Side-chain edits in a minibinder against a fish FYVE, RhoGEF and PH domain protein

The target was FYVE, RhoGEF and PH domain-containing protein 5-like isoform X1 from Notothenia coriiceps.

Target sequence, possibly a single domain: MSITQVTVTEEGSISGALQRSKKTKRNWKKLWFLLRDKVLYTYRVQEEKVASESLPLLGFTVKLPEKQWGEEEANVFQLYHKNTLYYSFRAEDTYTAERWVNAMEEATVL

Starting minibinder: MSPREKLIRLLRVLYRILRSIIRIVERKAAAGKSGEDSPEEEPMDFNYALDYYNFFKRMLRRATDPEIRRLLRAVIAAFKELLRKMIALAQ

The predicted pose of the binder on its target:
């Protein structure tokens, strides 16, 4: 079992691989994320020097999918803004999902 | 860090992000004029940008700290510029 995909860096920043699906699309893509200073940076791969996306999380809501997503979605969490689904994320295990959910929730408020 | 320091740090980071997004939108506009398509990144969602423009305007009305007020004005101006360029790009 490898849990090396989650790294806690200085002062509560977190980075690692997650699968992501945009809005209503159901096409999971594995990407590298860094959450620092309440901004979620997205990289195509870990080695990339420039983020392909920078998303400030202030005002977002982190939600867990309802049971209608089935048991296969146990490690899925979602970012909403005012009832609009922006992204779904899927972690490789429950521990990773919980760490990301906690970190993102902290980043959604001042 | 104090709540004040956290907010100042966030506003500075946000300003840099907004300037970067504005440059992306400008590049997409230039690519469209030259007939080339630049499929790189999606810019910030228009509705998200509009919501935060209004949110920060409301925050400025209540803010008393001079540094926070200065940063809010810069961020609000950047959101306004971004919204204007997004509208122009869509036409």
């Amino acid at each position: 079992m490898s849990i090396t995909q989650v790294t806690v860096t200085e002062e509560g920043s977190i980075s690692g691989a997650l699968q992501r699906s945009k809005k209503t699309k159901r096409n999971w893509k594995k990407l590298w994320f860094l959450l620092r200073d309440k901004v979620l940076y997205t990289y195509r791969v870990q080695e990339e020097k420039v983020a392909s996306e920078s998303l400030p999380l202030l005002g977002f809501t982190v939600k867990l999918p309802e049971k209608q997503w089935g048991e296969e979605e146990a490690n899925v969490f979602q970012l909403y803004h005012k009832n609009t689904l922006y992204y779904s994320f899927r972690a490789e295990d429950t521990y990773t999902a919980e760490r990301w959910v906690n970190a993102m929730e902290e980043a959604t408020v001042l | 860090m104090s709540p004040r320091e956290k907010l100042i740090r966030l506003l500075r980071v946000l300003y840099r992000i907004l300037r970067s997004i504005i440059r992306i939108v400008e590049r997409k506009a230039a690519a469209g004029k030259s007939g080339e398509d630049s499929p790189e990144e999606e810019p910030m969602d228009f509705n998200y940008a509009l919501d935060y423009y209004n949110f920060f305007k409301r925050m400025l009305r209540r803010a008393t700290d001079p540094e926070i007020r200065r940063l809010l004005r810069a961020v609000i101006a950047a959101f306004k510029e971004l919204l204007r360029k997004m509208i122009a790009l869509a036409q």

All structures and binding effects here are model predictions, and experiments might show something different.

The first mutant carried L7->I in the binder's first helix, where leucine rested against target L110. It was predicted to bind worse, and the starting design remained the running best. No reliable pose emerged, so the cause was uncertain, although isoleucine branches near the backbone and generally suits helices less well.

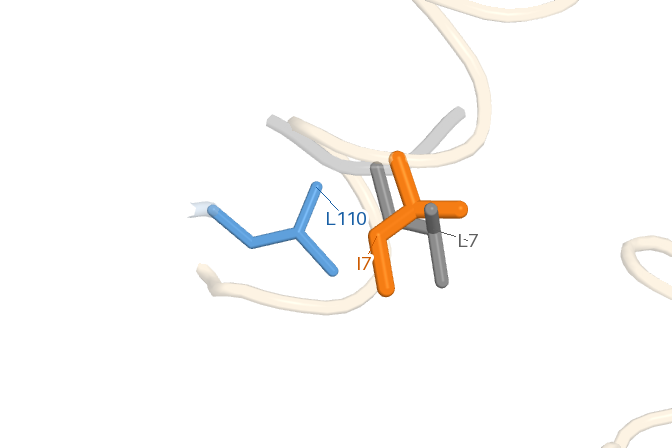
L7->I near target L110, with the old side chain gray, the new one orange and target residues blue. Only one of the repeated predictions is pictured each time, with dashes for its possible hydrogen bonds; only those that persist from model to model count as bonds in the text.

The next mutant combined I21->N in the first helix with D45->P in the binder's loop. I21 had no stable target contact, while D45 lay against target Y86. Predicted binding was far better, and both edits were carried forward. N21 hydrogen-bonded to the backbone of target S54, and P45 kept the contact with Y86. An amide can satisfy an exposed strand backbone, and proline may have stiffened the loop, but neither edit was tested alone.

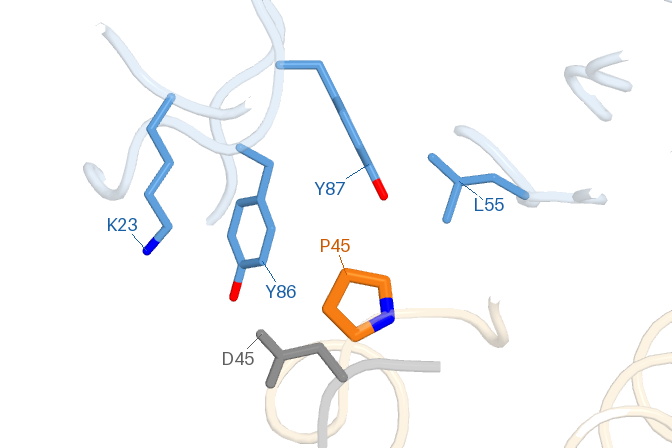
D45->P with target K23, L55, Y86 and Y87.

R9->H and D51->E together altered two salt bridges, from binder R9 to target D37 and from D51, in the binder's second helix, to target K82. This mutant was predicted to bind far worse and was set aside. H9 still hydrogen-bonded to D37, but E51 only grazed target H81 and K82, and binder N21 lost its hydrogen bond. Keeping the negative charge at position 51 did not preserve its contacts, though either edit could have caused the decline.

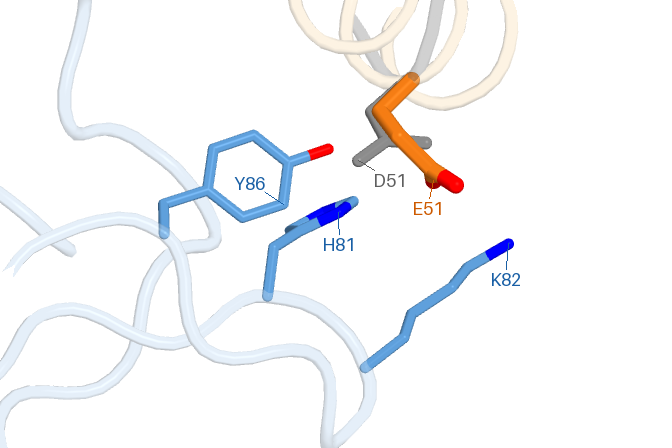
D51->E with target H81, K82 and Y86, the old binder overlaid on the new pose.

I17->Y changed a first-helix residue nestled among target V39, Y41, S54 and P56. Modelled binding was far worse, so isoleucine stayed. The mutant could not be placed reliably on the target, and a plausible reading is that the ring was too large for this enclosed spot.

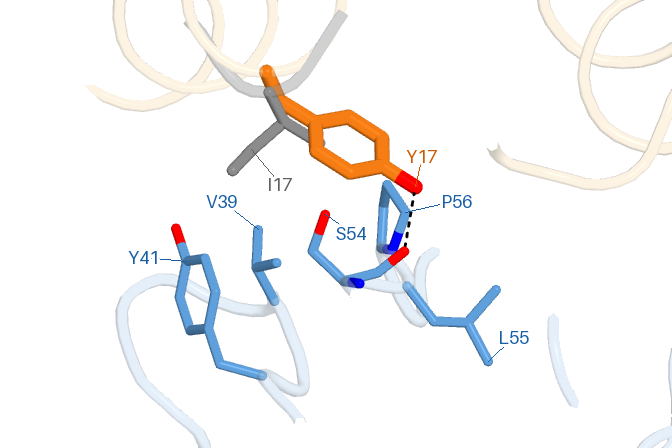
I17->Y among target V39, Y41, S54, L55 and P56.

L10->Y replaced a first-helix leucine that touched target L110. The mutant was predicted to bind better and became the running best. Y10 kept that contact and also reached target K38 and L58. There was apparently room here for a ring broad enough to cover two leucines and the hydrocarbon stem of a lysine.

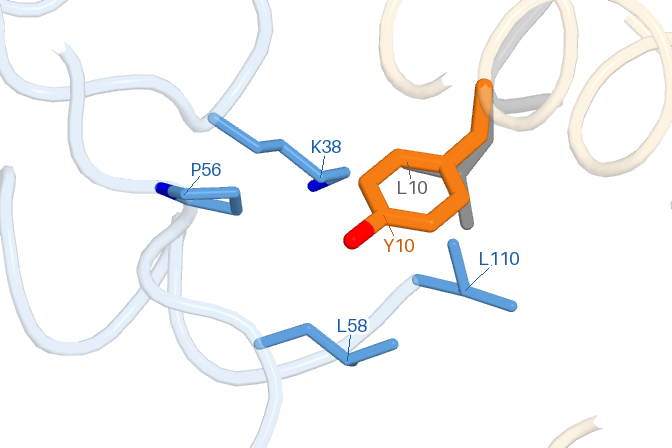
L10->Y with target K38, P56, L58 and L110.

In the binder's loop, M44->G removed a side chain that leaned on target P56. The prediction was for far worse binding, and methionine was retained. G44 made no lasting contact, and nearby binder E41 and E42 lost contacts too, including the salt bridge from E42 to target K22. Losing a hydrophobic anchor while gaining flexibility probably unsettled the loop.

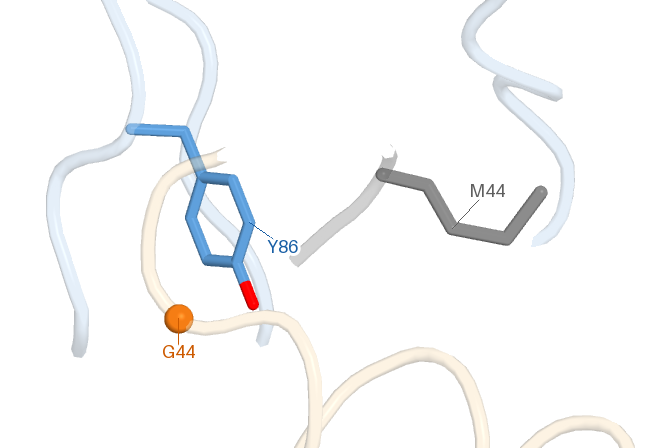
M44->G with target Y86, the old binder overlaid on the new pose.

I24->K put a charge on the first helix where isoleucine only brushed target S52. It was predicted to bind far worse and was dropped. K24 hydrogen-bonded to the S52 backbone, but binder N21 lost its bond to target S54, and binder R9 came close to the like-charged target R36. The new bond seems to have come at the cost of the fit elsewhere.

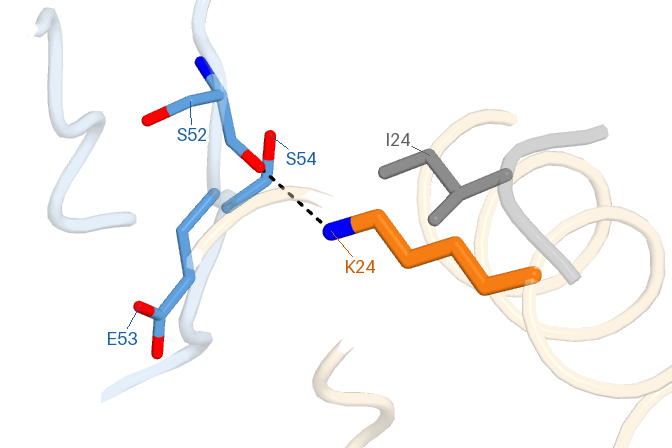
I24->K beside target S52, E53 and S54.

E41->H exchanged a loop glutamate that sat against target S52. Binding was computed to be worse, leaving the running best unchanged. H41 still touched S52, while binder D51 lost its hydrogen bond to target H81 and its packing against K82. The local contacts did not explain the result.

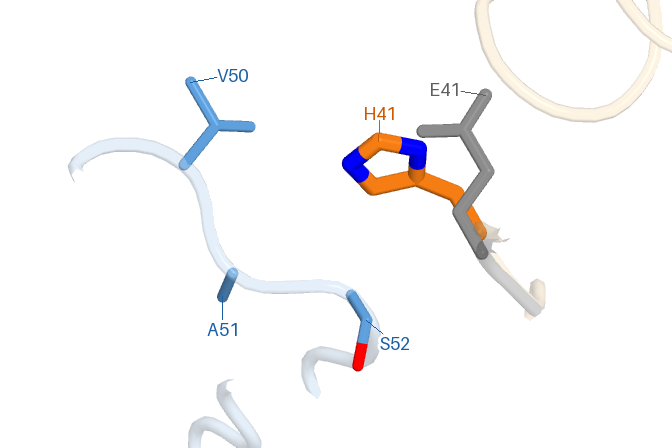
E41->H near target V50, A51 and S52.

Y48->S shortened a second-helix tyrosine that contacted target L55, P56, F60 and H81 and hydrogen-bonded to the backbone of P56 and L58. The mutant was predicted to bind far worse and was not kept. S48 scarcely reached F60 and H81. Serine retained a hydroxyl but presumably lacked the length to deliver it to the backbone and the bulk to fill the site.

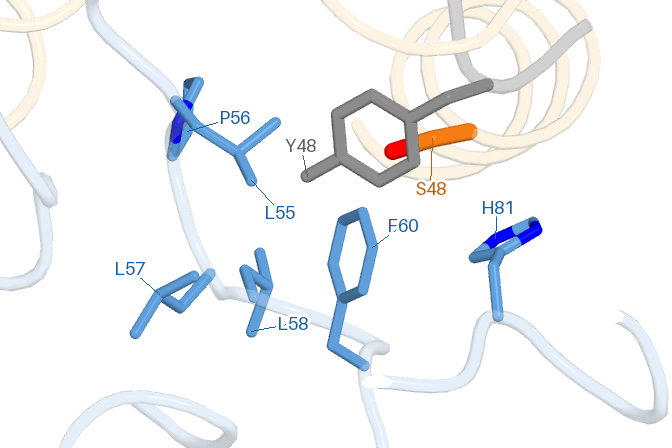
Y48->S with target L55, P56, L57, L58, F60 and H81.

D51->K reversed the charge of the aspartate that hydrogen-bonded to target H81 and paired with target K82. Predicted binding was far worse, and aspartate stayed. No trustworthy pose was available, but repulsion between the new lysine and K82 was a reasonable explanation.

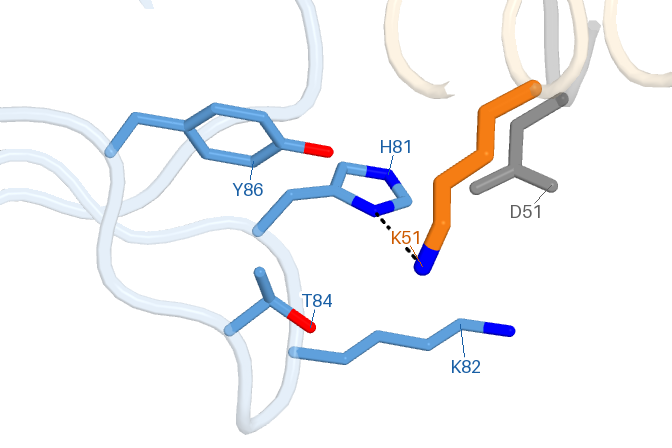
D51->K near target H81, K82, T84 and Y86.

Y48->N put an amide in place of the ring that lay among target L55, P56, F60 and H81. This mutant was expected to bind far worse than the running best and was discarded. N48 hydrogen-bonded to target H81 and Y86, but the bonds from this position to the target backbone were gone, and binder I17 lost much of its packing. As with serine, a small polar group apparently could not stand in for tyrosine.

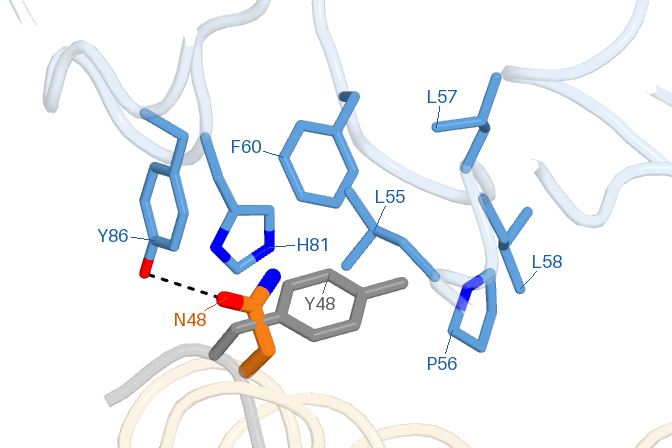
Y48->N with target residues including P56, L58, F60, H81 and Y86.

N21->S and P45->W came together, replacing the asparagine bonded to the backbone of target S54 and the proline resting on target Y86. The pair was predicted to bind worse, and neither edit was kept. Neither new residue held a steady contact, and binder E40, E41 and E42 each lost an interaction. Serine may have been too short, and tryptophan may have reshaped the loop, but their effects could not be separated.

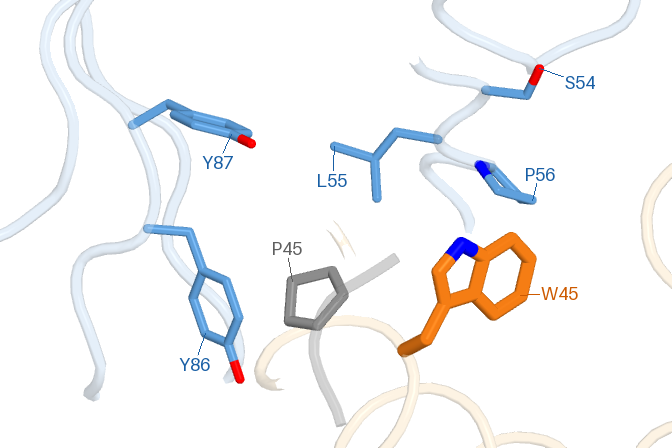
P45->W with target S54, L55, P56, Y86 and Y87.

R16->F changed a first-helix arginine with no regular partner on the target. Predicted binding was about the same, and the running best stood. F16 found no partner either, suggesting that this position contributed little to the interface.

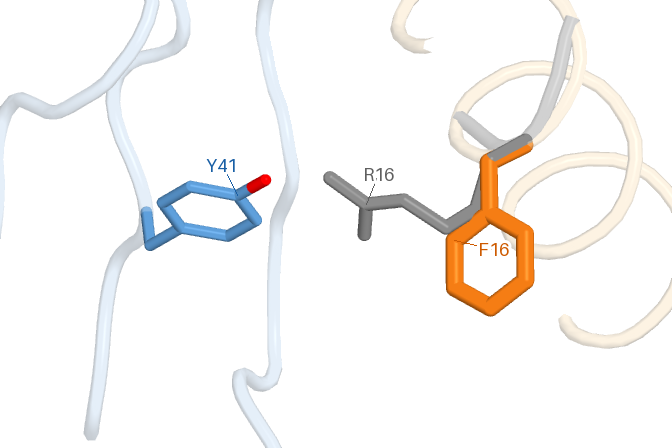
R16->F with target Y41.

I17->A trimmed the isoleucine that touched target V39, Y41, S54 and P56. The mutant was predicted to bind better and became the running best. A17 touched only V39, while in the binder's second helix Y52 gained contact with target G59 and F56 with target L58, although Y52 lost its hydrogen bond to the L58 backbone. Taken with the tyrosine result at position 17, this suggested that a small side chain let the helices settle more comfortably.

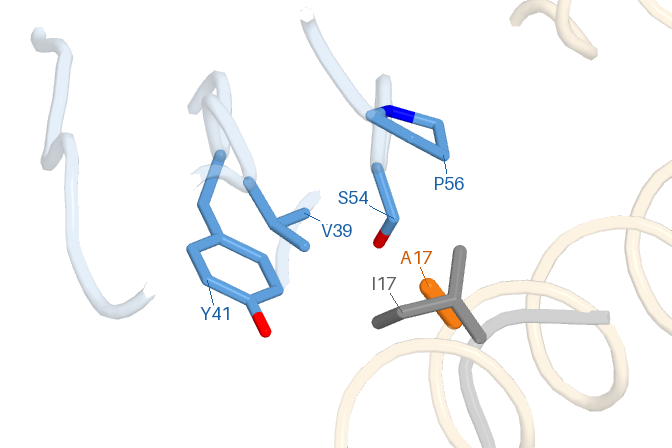
I17->A among target V39, Y41, S54 and P56.

M44->L was paired with N47->Y. Binder M44 lay against target P56, and N47, in the second helix, skimmed target H81 and Y86. Modelled binding was essentially unchanged, and the edits were not adopted. L44 preserved the P56 contact, and Y47 only grazed H81. Unlike glycine, leucine appeared to supply the hydrophobic bulk needed at position 44, though it was not tested alone.

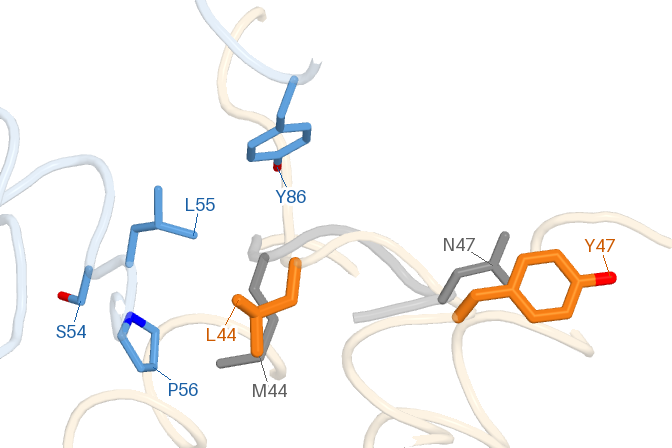
M44->L and N47->Y with target S54, L55, P56 and Y86.

D51->V removed the carboxylate that bonded to target H81 and K82. The mutant was predicted to bind about as well as the running best, which kept aspartate. V51 nestled against both residues without a hydrogen bond or salt bridge. The negative charge thus seemed dispensable if a compact side chain maintained the packing.

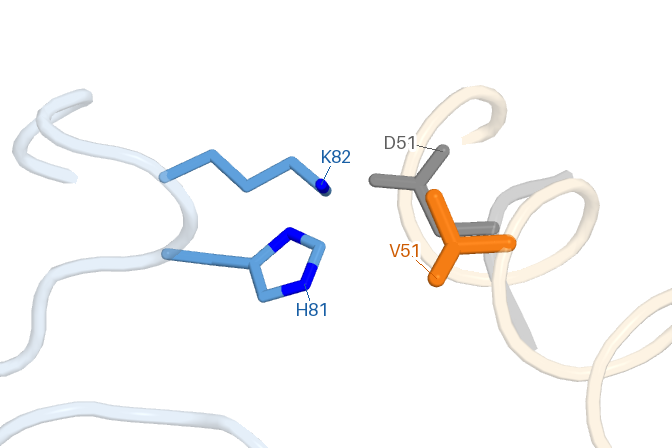
D51->V beside target H81 and K82.

E41->Y placed a ring at the loop position touching target S52. Computed binding stayed about level, and glutamate was retained. The new tyrosine contacted target S52 and E53. This position apparently did not require a charge, although why tyrosine was tolerated and histidine was not remained unclear.

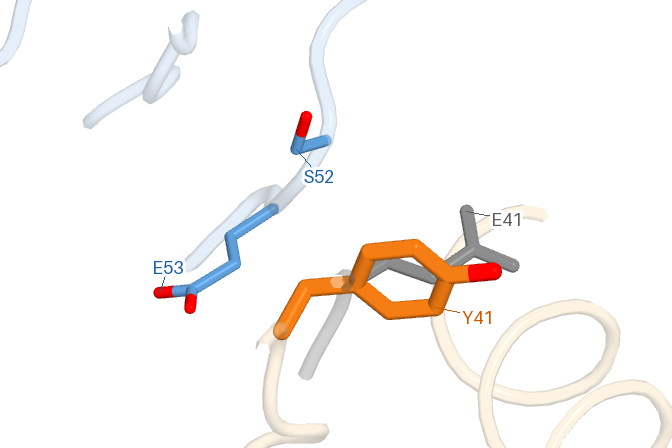
E41->Y beside target S52 and E53.

V13->L and A17->Y enlarged two first-helix residues, which touched target D37 and V39 respectively. The mutant was predicted to bind far worse and was rejected. It gave no dependable pose. Tyrosine at position 17 had already fared badly alone, so crowding there was the likelier cause, and the effect of L13 remained unknown.

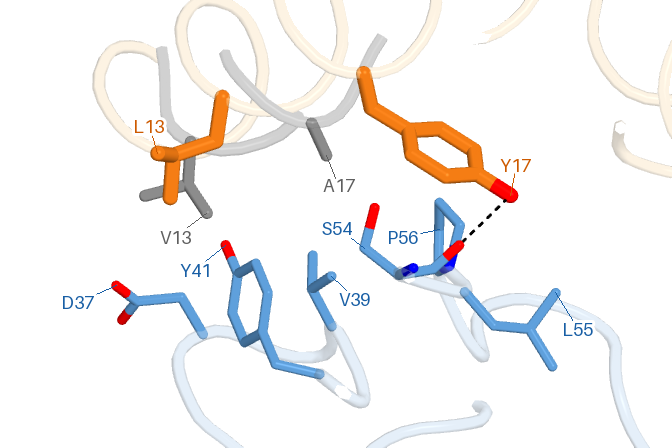
V13->L and A17->Y with target D37, V39, Y41, S54, L55 and P56.

The best design overall carried L10->Y, I17->A, I21->N and D45->P. It was predicted to bind far better than the start, with a confidently modelled interface.

Final sequence: MSPREKLIRYLRVLYRALRSNIRIVERKAAAGKSGEDSPEEEPMPFNYALDYYNFFKRMLRRATDPEIRRLLRAVIAAFKELLRKMIALAQ

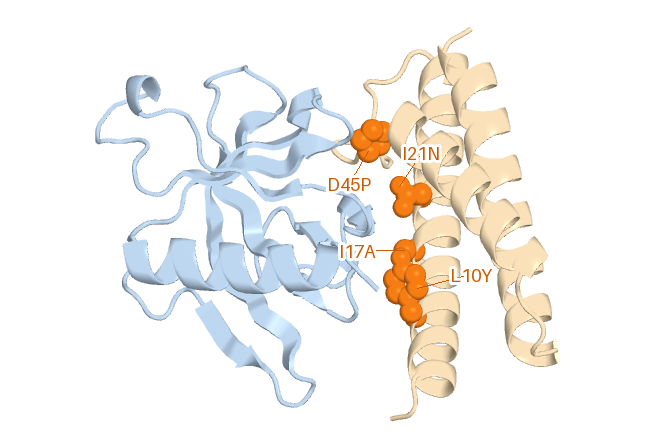
The final complex, with the target pale blue, the binder pale orange and side chains that differ from the start as orange spheres.

Against this target, the predictions favor a binder that covers the patch around target P56, L58 and F60 and hydrogen-bonds to the exposed backbone nearby. Tyrosine at binder position 48 does both. On the first helix, they favor tyrosine at 10 to span target K38, L58 and L110, and a small residue at 17 facing target V39. Asparagine at 21, bonded to the backbone of target S54, and proline at 45, against target Y86, are favored as a pair. Binder position 44 appears to need a hydrophobic side chain on target P56, and position 51 a compact one, aspartate or valine, against target H81 and K82.

The predictions argue against tyrosine at binder position 17, small polar residues at 48, glycine at 44, lysine at 24 or 51, and histidine at 9 combined with glutamate at 51. Less strongly, they disfavor isoleucine at 7, histidine at 41, and serine at 21 combined with tryptophan at 45.